# Tuning a minibinder against dihydroneopterin aldolase

The target, dihydroneopterin aldolase from Muribaculaceae: MANSGTMENLKRSGRRLSGTIALKGLRFHAFHGCFGFEREKGGEYVVDFSASQCGTDGRAGGVDLVRAAASDALGDTLDYSEIYGIISDVMSSPSDLIENVAGRIMSRVSEKYPDLGEVSVTVKKLSPPIEGIGEGYAEFTLVSVL

The starting minibinder, 63 residues long: MKRIVVSFIDGRLKAYIDGEERRYAVAHIYPDKKTADVYIRDKDGKKYTIEVPINETVEVYVD

The predicted pose of the binder on its target:
Amino acid sequence: MANSGTMENLKRSGRRLSGTIALKGLRFHAFHGCFGFEREKGGEYVVDFSASQCGTDGRAGGVDLVRAAASDALGDTLDYSEIYGIISDVMSSPSDLIENVAGRIMSRVSEKYPDLGEVSVTVKKLSPPIEGIGEGYAEFTLVSVL
Amino acid sequence: MKRIVVSFIDGRLKAYIDGEERRYAVAHIYPDKKTADVYIRDKDGKKYTIEVPINETVEVYVD
């Protein structure tokens, strides 16, 4: 079919492919923060996740996002539902710092998918308790690179 | 049978199972739909997902 032919043409050109999968704009009400009012009232957060990978040399096993673009095989890609489950579970256990939230997400994703190339987790805390911030936000991005 | 009550009114998330507040429920907010999916765990760790319209209270009974 056309999909198979397209990927074969790109591979024959000698091009090096990279794939990126993302879950973005996940908006949560959660209870992170070090102040009592944050633990009582909660706050609004946005979480973005992405994972990138250059293709492997054809080794069997493991996730290979570039191979998934050609193979259409579920075993070659990330399970979006598992990633979302990790994120929602971390959001349901309060941390003091958004840095720690990002770290907890990264740690669990890395245990599940140890062969990913680049993983990025961004946690945005809307309307943080900073005098004068108004509509501003605090944001932390954690990136893991193999 | 358990009675679950969830409210997300004026930016405040409250969740109860059989009258006992479950702290640190989390809500995934869908602003366009004006709803949230609220994830709650009972004292045994069993997870429930309750859809609640924003600024409303929902009461459900589960096994």

The site includes a target strand running from L26 to A30, the loop residue F31, and a helix carrying Y84, S88, D89, M91 and S92. The binder's strand 3 pairs with the target strand through backbone hydrogen bonds, while its strand 4 faces the helix.

Every structure and effect described here comes from a computed prediction of the interface, not from measurement. Each variant is built on and compared with the current lead, initially the starting design.

## L13V/Y24E

Binder L13, in strand 2, rests against target H29 and F31, and binder Y24, in strand 3, against target F31, R39 and P94. The pair of mutations is computed to be strongly unfavorable, and no reliable complex emerges. Both reduce the nonpolar surface available to target F31, which may explain the loss.

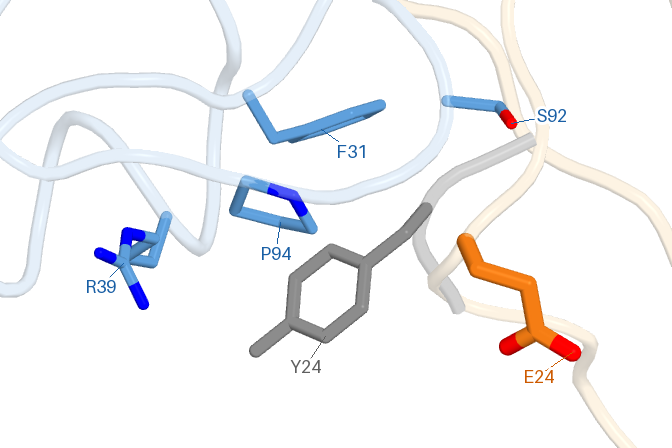
Y24E overlaid on the earlier pose near target F31, R39 and P94, with the old side chain gray, the new one orange and target residues blue. In every panel, a dashed line is a polar contact in that particular model; only those that persist from model to model count as bonds in the text.

## Y24D/V26A/Y39F

Binder Y24 changes again, alongside V26 in strand 3, which sits among target F28, A30, M91 and S92. Binder Y39, in strand 4, touches target S88 and hydrogen-bonds to target Y84. This variant is computed to be favorable and becomes the current lead.

Binder D24 only grazes the target, while A26 retains target A30, M91 and S92. Binder F39 gives up the hydrogen bond but adds contact with target F28. Elsewhere, binder R23 reaches target F31 and E40, and binder A25 gains a backbone hydrogen bond to target S92. Smaller side chains may let strand 3 settle closer.

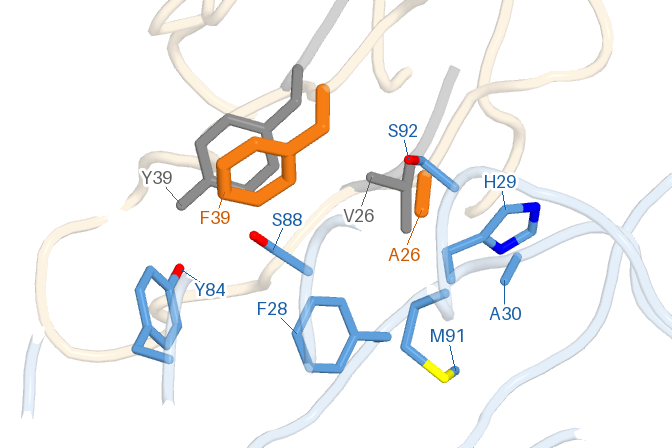
V26A and Y39F with target F28, A30, Y84, S88, M91 and S92.

## G11N/A25M/A27Q

All three original binder residues make backbone hydrogen bonds: loop residue G11 and strand 3 residue A27 to target H29, and A25 to target S92. Replacing them is computed to be very unfavorable, leaving the binder's placement uncertain. Added bulk might disturb the strand pairing, though no single mutation can be blamed.

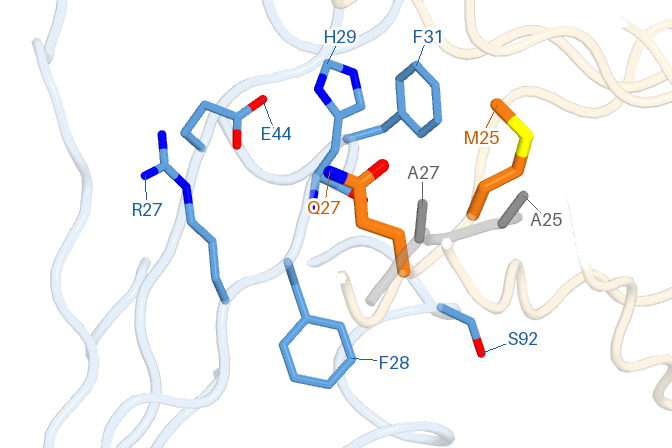
A27Q and A25M overlaid on the earlier pose, with target H29, F31 and S92.

## R23A/A26D/Y30F

Binder loop residue R23 touches target F31 and E40 and hydrogen-bonds to the backbone of target R39. Binder A26 nestles against target A30 and M91, and binder Y30, in a loop, hydrogen-bonds to target Y84. The computed effect is sharply unfavorable, with no dependable docking. Burying aspartate beside nonpolar groups is a plausible cost, as is losing the hydrogen bonds.

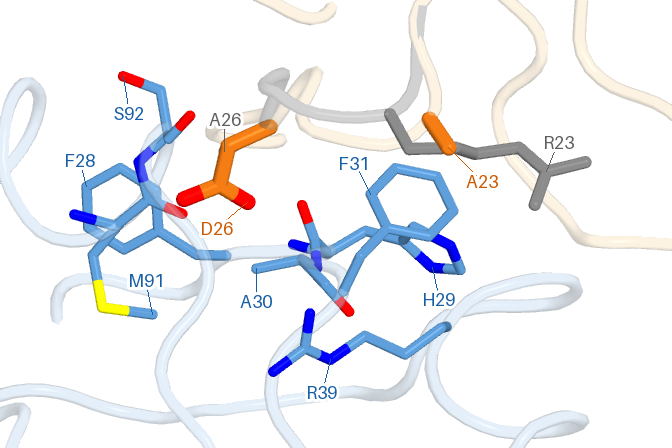
A26D and R23A on the earlier pose, with target A30, F31, R39 and M91.

## R12E/D24T/F39L

Binder R12, in strand 2, lies against target K41; binder D24 skims target S92 and P94; and binder F39 meets target F28, Y84 and S88. This combination is computed to be highly unfavorable.

Binder E12 makes only glancing contact with target K41 despite their opposite charges, and binder T24 stays peripheral. Binder L39 touches target S88 and S92 but neither aromatic ring, suggesting that lost aromatic packing contributes.

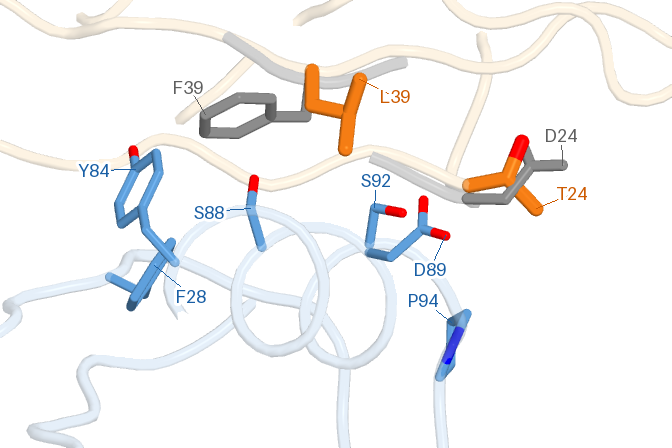
F39L and D24T with target F28, Y84, S88, S92 and P94.

## R23Y/A27R/K47E

Binder R23 leans on target F31 and E40, binder A27 pairs with target H29, and binder K47, in strand 5, forms a salt bridge with target D89. The variant is computed to be unfavorable by a wide margin, and its position is unresolved. Arginine may crowd the paired strands, while glutamate could repel target D89.

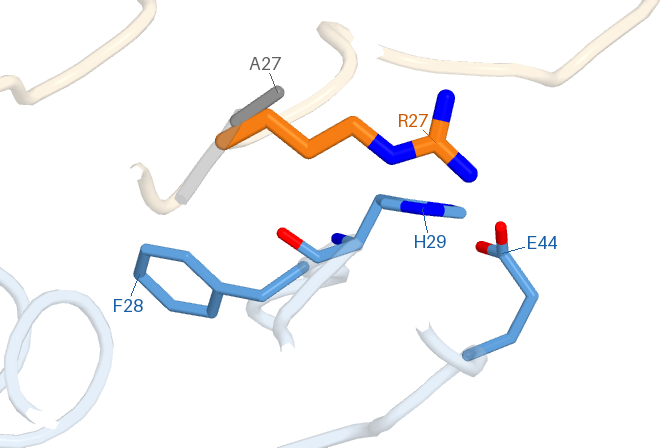
A27R on the earlier pose, beside target F28, H29 and E44.

## R12K/R22V

Binder R12 contacts target K41, whereas binder R22, in a loop, has no lasting target contact. The result is computed to be strongly unfavorable, without a trustworthy complex. Lysine preserves the charge at position 12, and the contacts do not explain so large a loss.

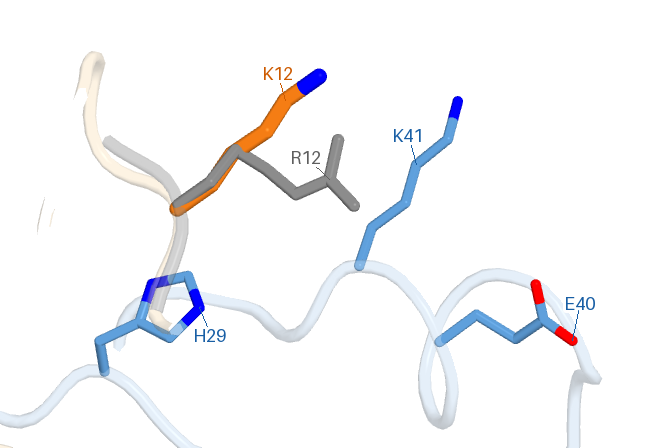
R12K on the earlier pose, near target H29, E40 and K41.

## D24L/A27N

Binder D24 lies at the fringe near target S92 and P94, and binder A27 bonds to the backbone of target H29. These mutations are computed to be very unfavorable, and no clear binding arrangement appears. Asparagine is larger than alanine and generally ill suited to strands, so the pairing may suffer, though D24L could also matter.

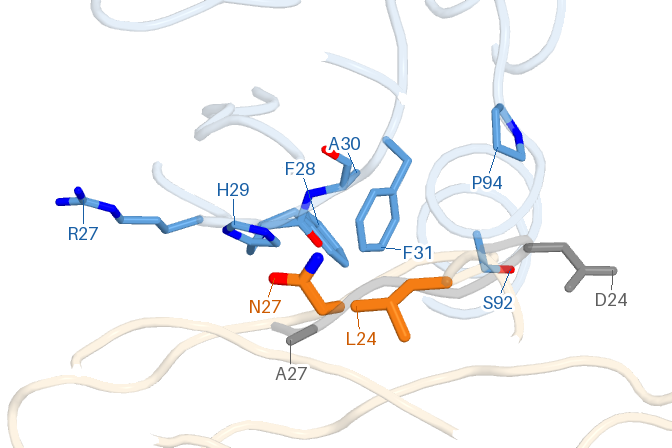
A27N and D24L on the earlier pose, with target H29, F31, S92 and P94.

## L13F/H28E

Binder L13 covers target H29 and F31. Binder H28, in strand 3, lies against target F28 and Y84 and hydrogen-bonds to the latter. The computed outcome is heavily unfavorable, with the binder no longer reliably placed. Glutamate probably suits those aromatic neighbors poorly, and phenylalanine may overfill the leucine's space.

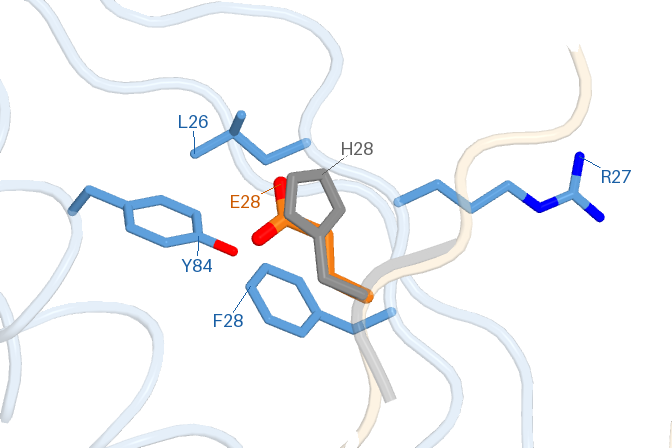
H28E on the earlier pose, with target L26, F28 and Y84.

## A25K/R41K

Binder A25 holds target S92 through its backbone. Binder R41, in strand 4, forms a salt bridge with target D89 and hydrogen bonds with target D89 and S92. Together the mutations are computed to be favorable, and both enter the current lead.

Binder K25 keeps the backbone bond and now lies against target F31, while binder R23 releases target F31 and E40. Binder K41 retains the links to target D89 and hydrogen-bonds to target S93 instead of S92. Lysine's hydrocarbon stem may cover target F31 well, but either mutation could supply the gain.

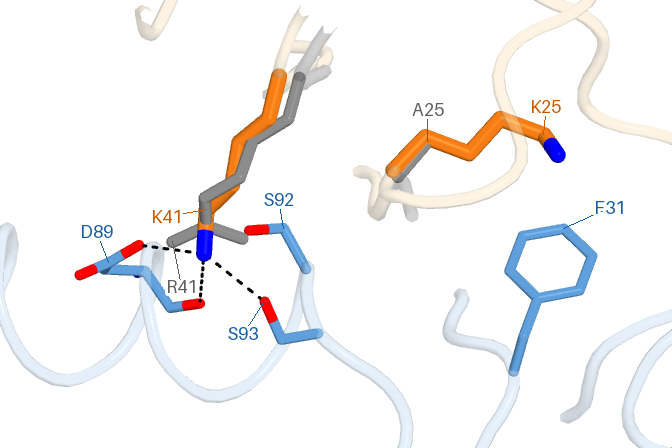
R41K and A25K with target F31, D89, S92 and S93.

## D37E/K41E/K47Y

Binder D37, in strand 4, brushes target Y84, and binder K41 and K47 both form salt bridges with target D89. A large unfavorable effect is computed, and the complex becomes uncertain. The likely reason is electrostatic: target D89 loses both positive partners and gains an acidic neighbor.

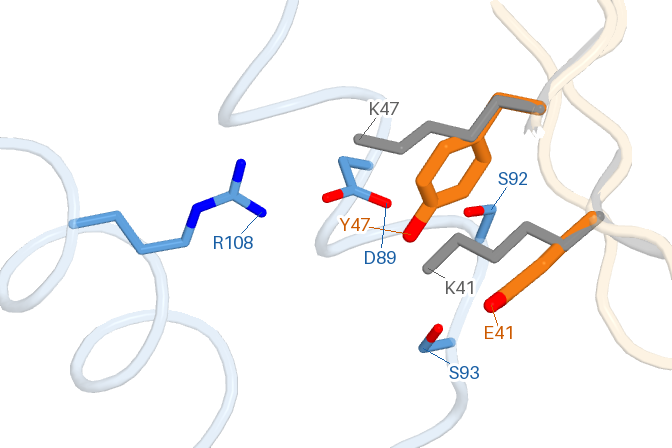
K47Y and K41E on the earlier pose, with target D89, S93 and R108.

## G11N/V52I

Binder G11 now only skims target H29 and K41, and binder V52, in strand 5, makes no persistent target contact. The variant is computed to be roughly neutral, so the current lead stays. Binder N11 adds a faint contact with target E44, binder I52 remains off the interface, and binder I29 and K33 lose their contacts with target R27.

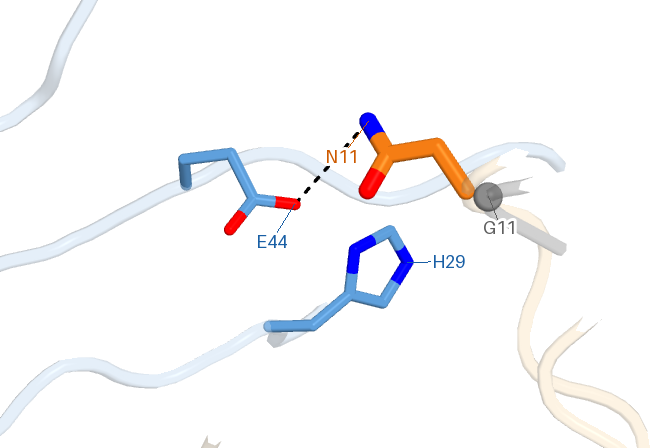
G11N with target H29 and E44.

## F8N/G11S/A27K

Three binder residues around target H29 change: F8, in strand 1, presses against it, G11 grazes it, and A27 pairs with its backbone. This set is computed to be severely unfavorable and yields no convincing complex. Losing the phenyl ring may matter. Every larger residue tried at binder position 27 also accompanies a steep loss, which suggests limited room, although none is tested alone.

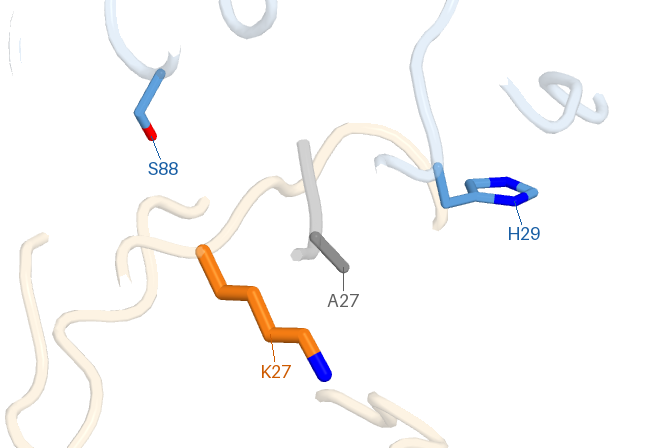
A27K with target H29 and S88.

## G11N/A15V/R22Q

Binder G11 sits at the margin by target H29 and K41, while binder A15, in strand 2, and R22 have no consistent target contact. The three mutations are computed to be favorable and are carried into the current lead.

Binder N11 lightly touches target H29, K41 and E44; binder V15 and Q22 stay off the interface. The contacts do not explain the gain. Valine may stabilize strand 2, but its effect is not isolated.

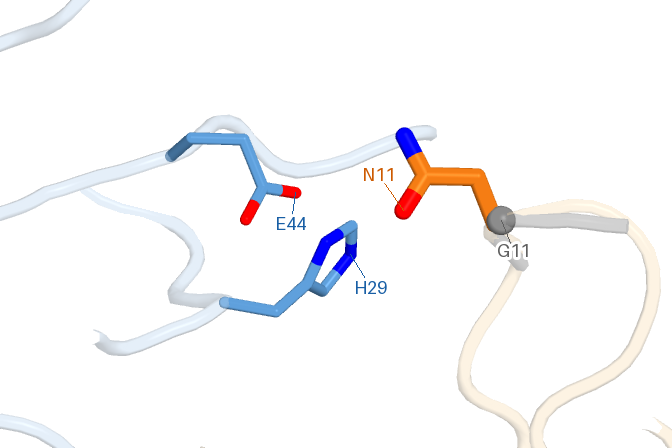
G11N beside target H29 and E44.

## N11Q/R23A/K33R

In the binder's loops, N11 skirts target H29, K41 and E44, R23 now just brushes target P94, and K33 lies near the similarly charged target R27. The computed effect is essentially neutral, and the current lead is retained.

Binder Q11 and A23 remain marginal, and binder R33 rests against target R27, where repulsion may offset the added contact. R23A appears tolerable here, perhaps because binder K25 has taken over the contact with target F31.

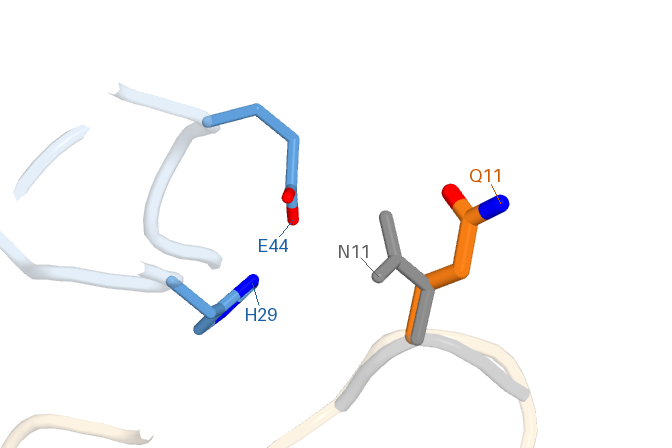
N11Q with target H29 and E44.

## K25H/A26L

Binder K25 lies on target F31 and bonds to the backbone of target S92, while binder A26 fits against target A30, M91 and S92. The change is computed to be strongly unfavorable, with no well-defined placement. Position 26 accommodates valine and alanine in earlier designs, so leucine may be too long, though the histidine could share the blame.

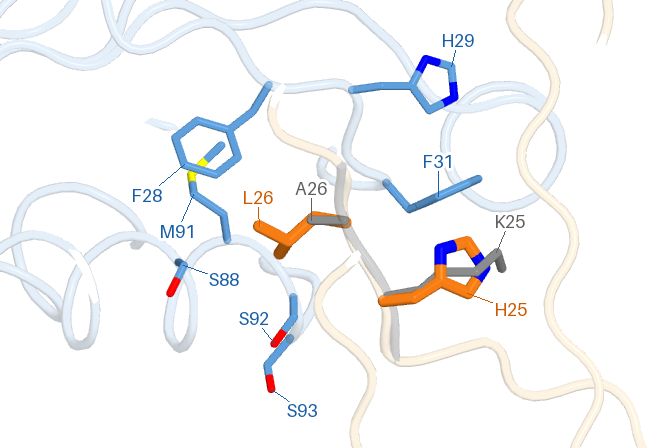
A26L and K25H on the earlier pose, with target F28, F31, M91 and S92.

## The resulting design and what the target favors

The best design carries G11N/A15V/R22Q/Y24D/A25K/V26A/Y39F/R41K. It is computed to be far more favorable than the start, and its interface is predicted with confidence.

Its sequence: MKRIVVSFIDNRLKVYIDGEEQRDKAAHIYPDKKTADVFIKDKDGKKYTIEVPINETVEVYVD

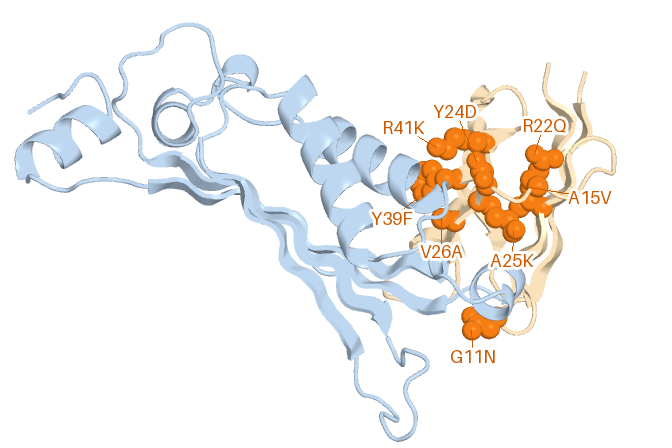
The whole final complex, with the target pale blue, the binder pale orange and side chains that differ from the start as orange spheres.

Because the mutations come in groups, preferences at single positions remain inferences. The predictions favor a closely fitting binder strand 3, whose residues 25, 27 and 29 make backbone hydrogen bonds with target S92, H29 and R27, respectively. Alanine suits binder positions 26 and 27, while position 25 has room for a lysine that reaches target F31.

Around that strand, they favor rings at binder H28 and F39 against target Y84, and nonpolar binder F8 and L13 against target H29. Positive side chains at binder positions 41 and 47 complement target D89. Binder R12 also seems worth keeping, although its contacts do not show why.

The predictions argue against bulk or charge at binder positions 26 and 27, against removing the rings that face target Y84, and against acidic residues opposite target D89.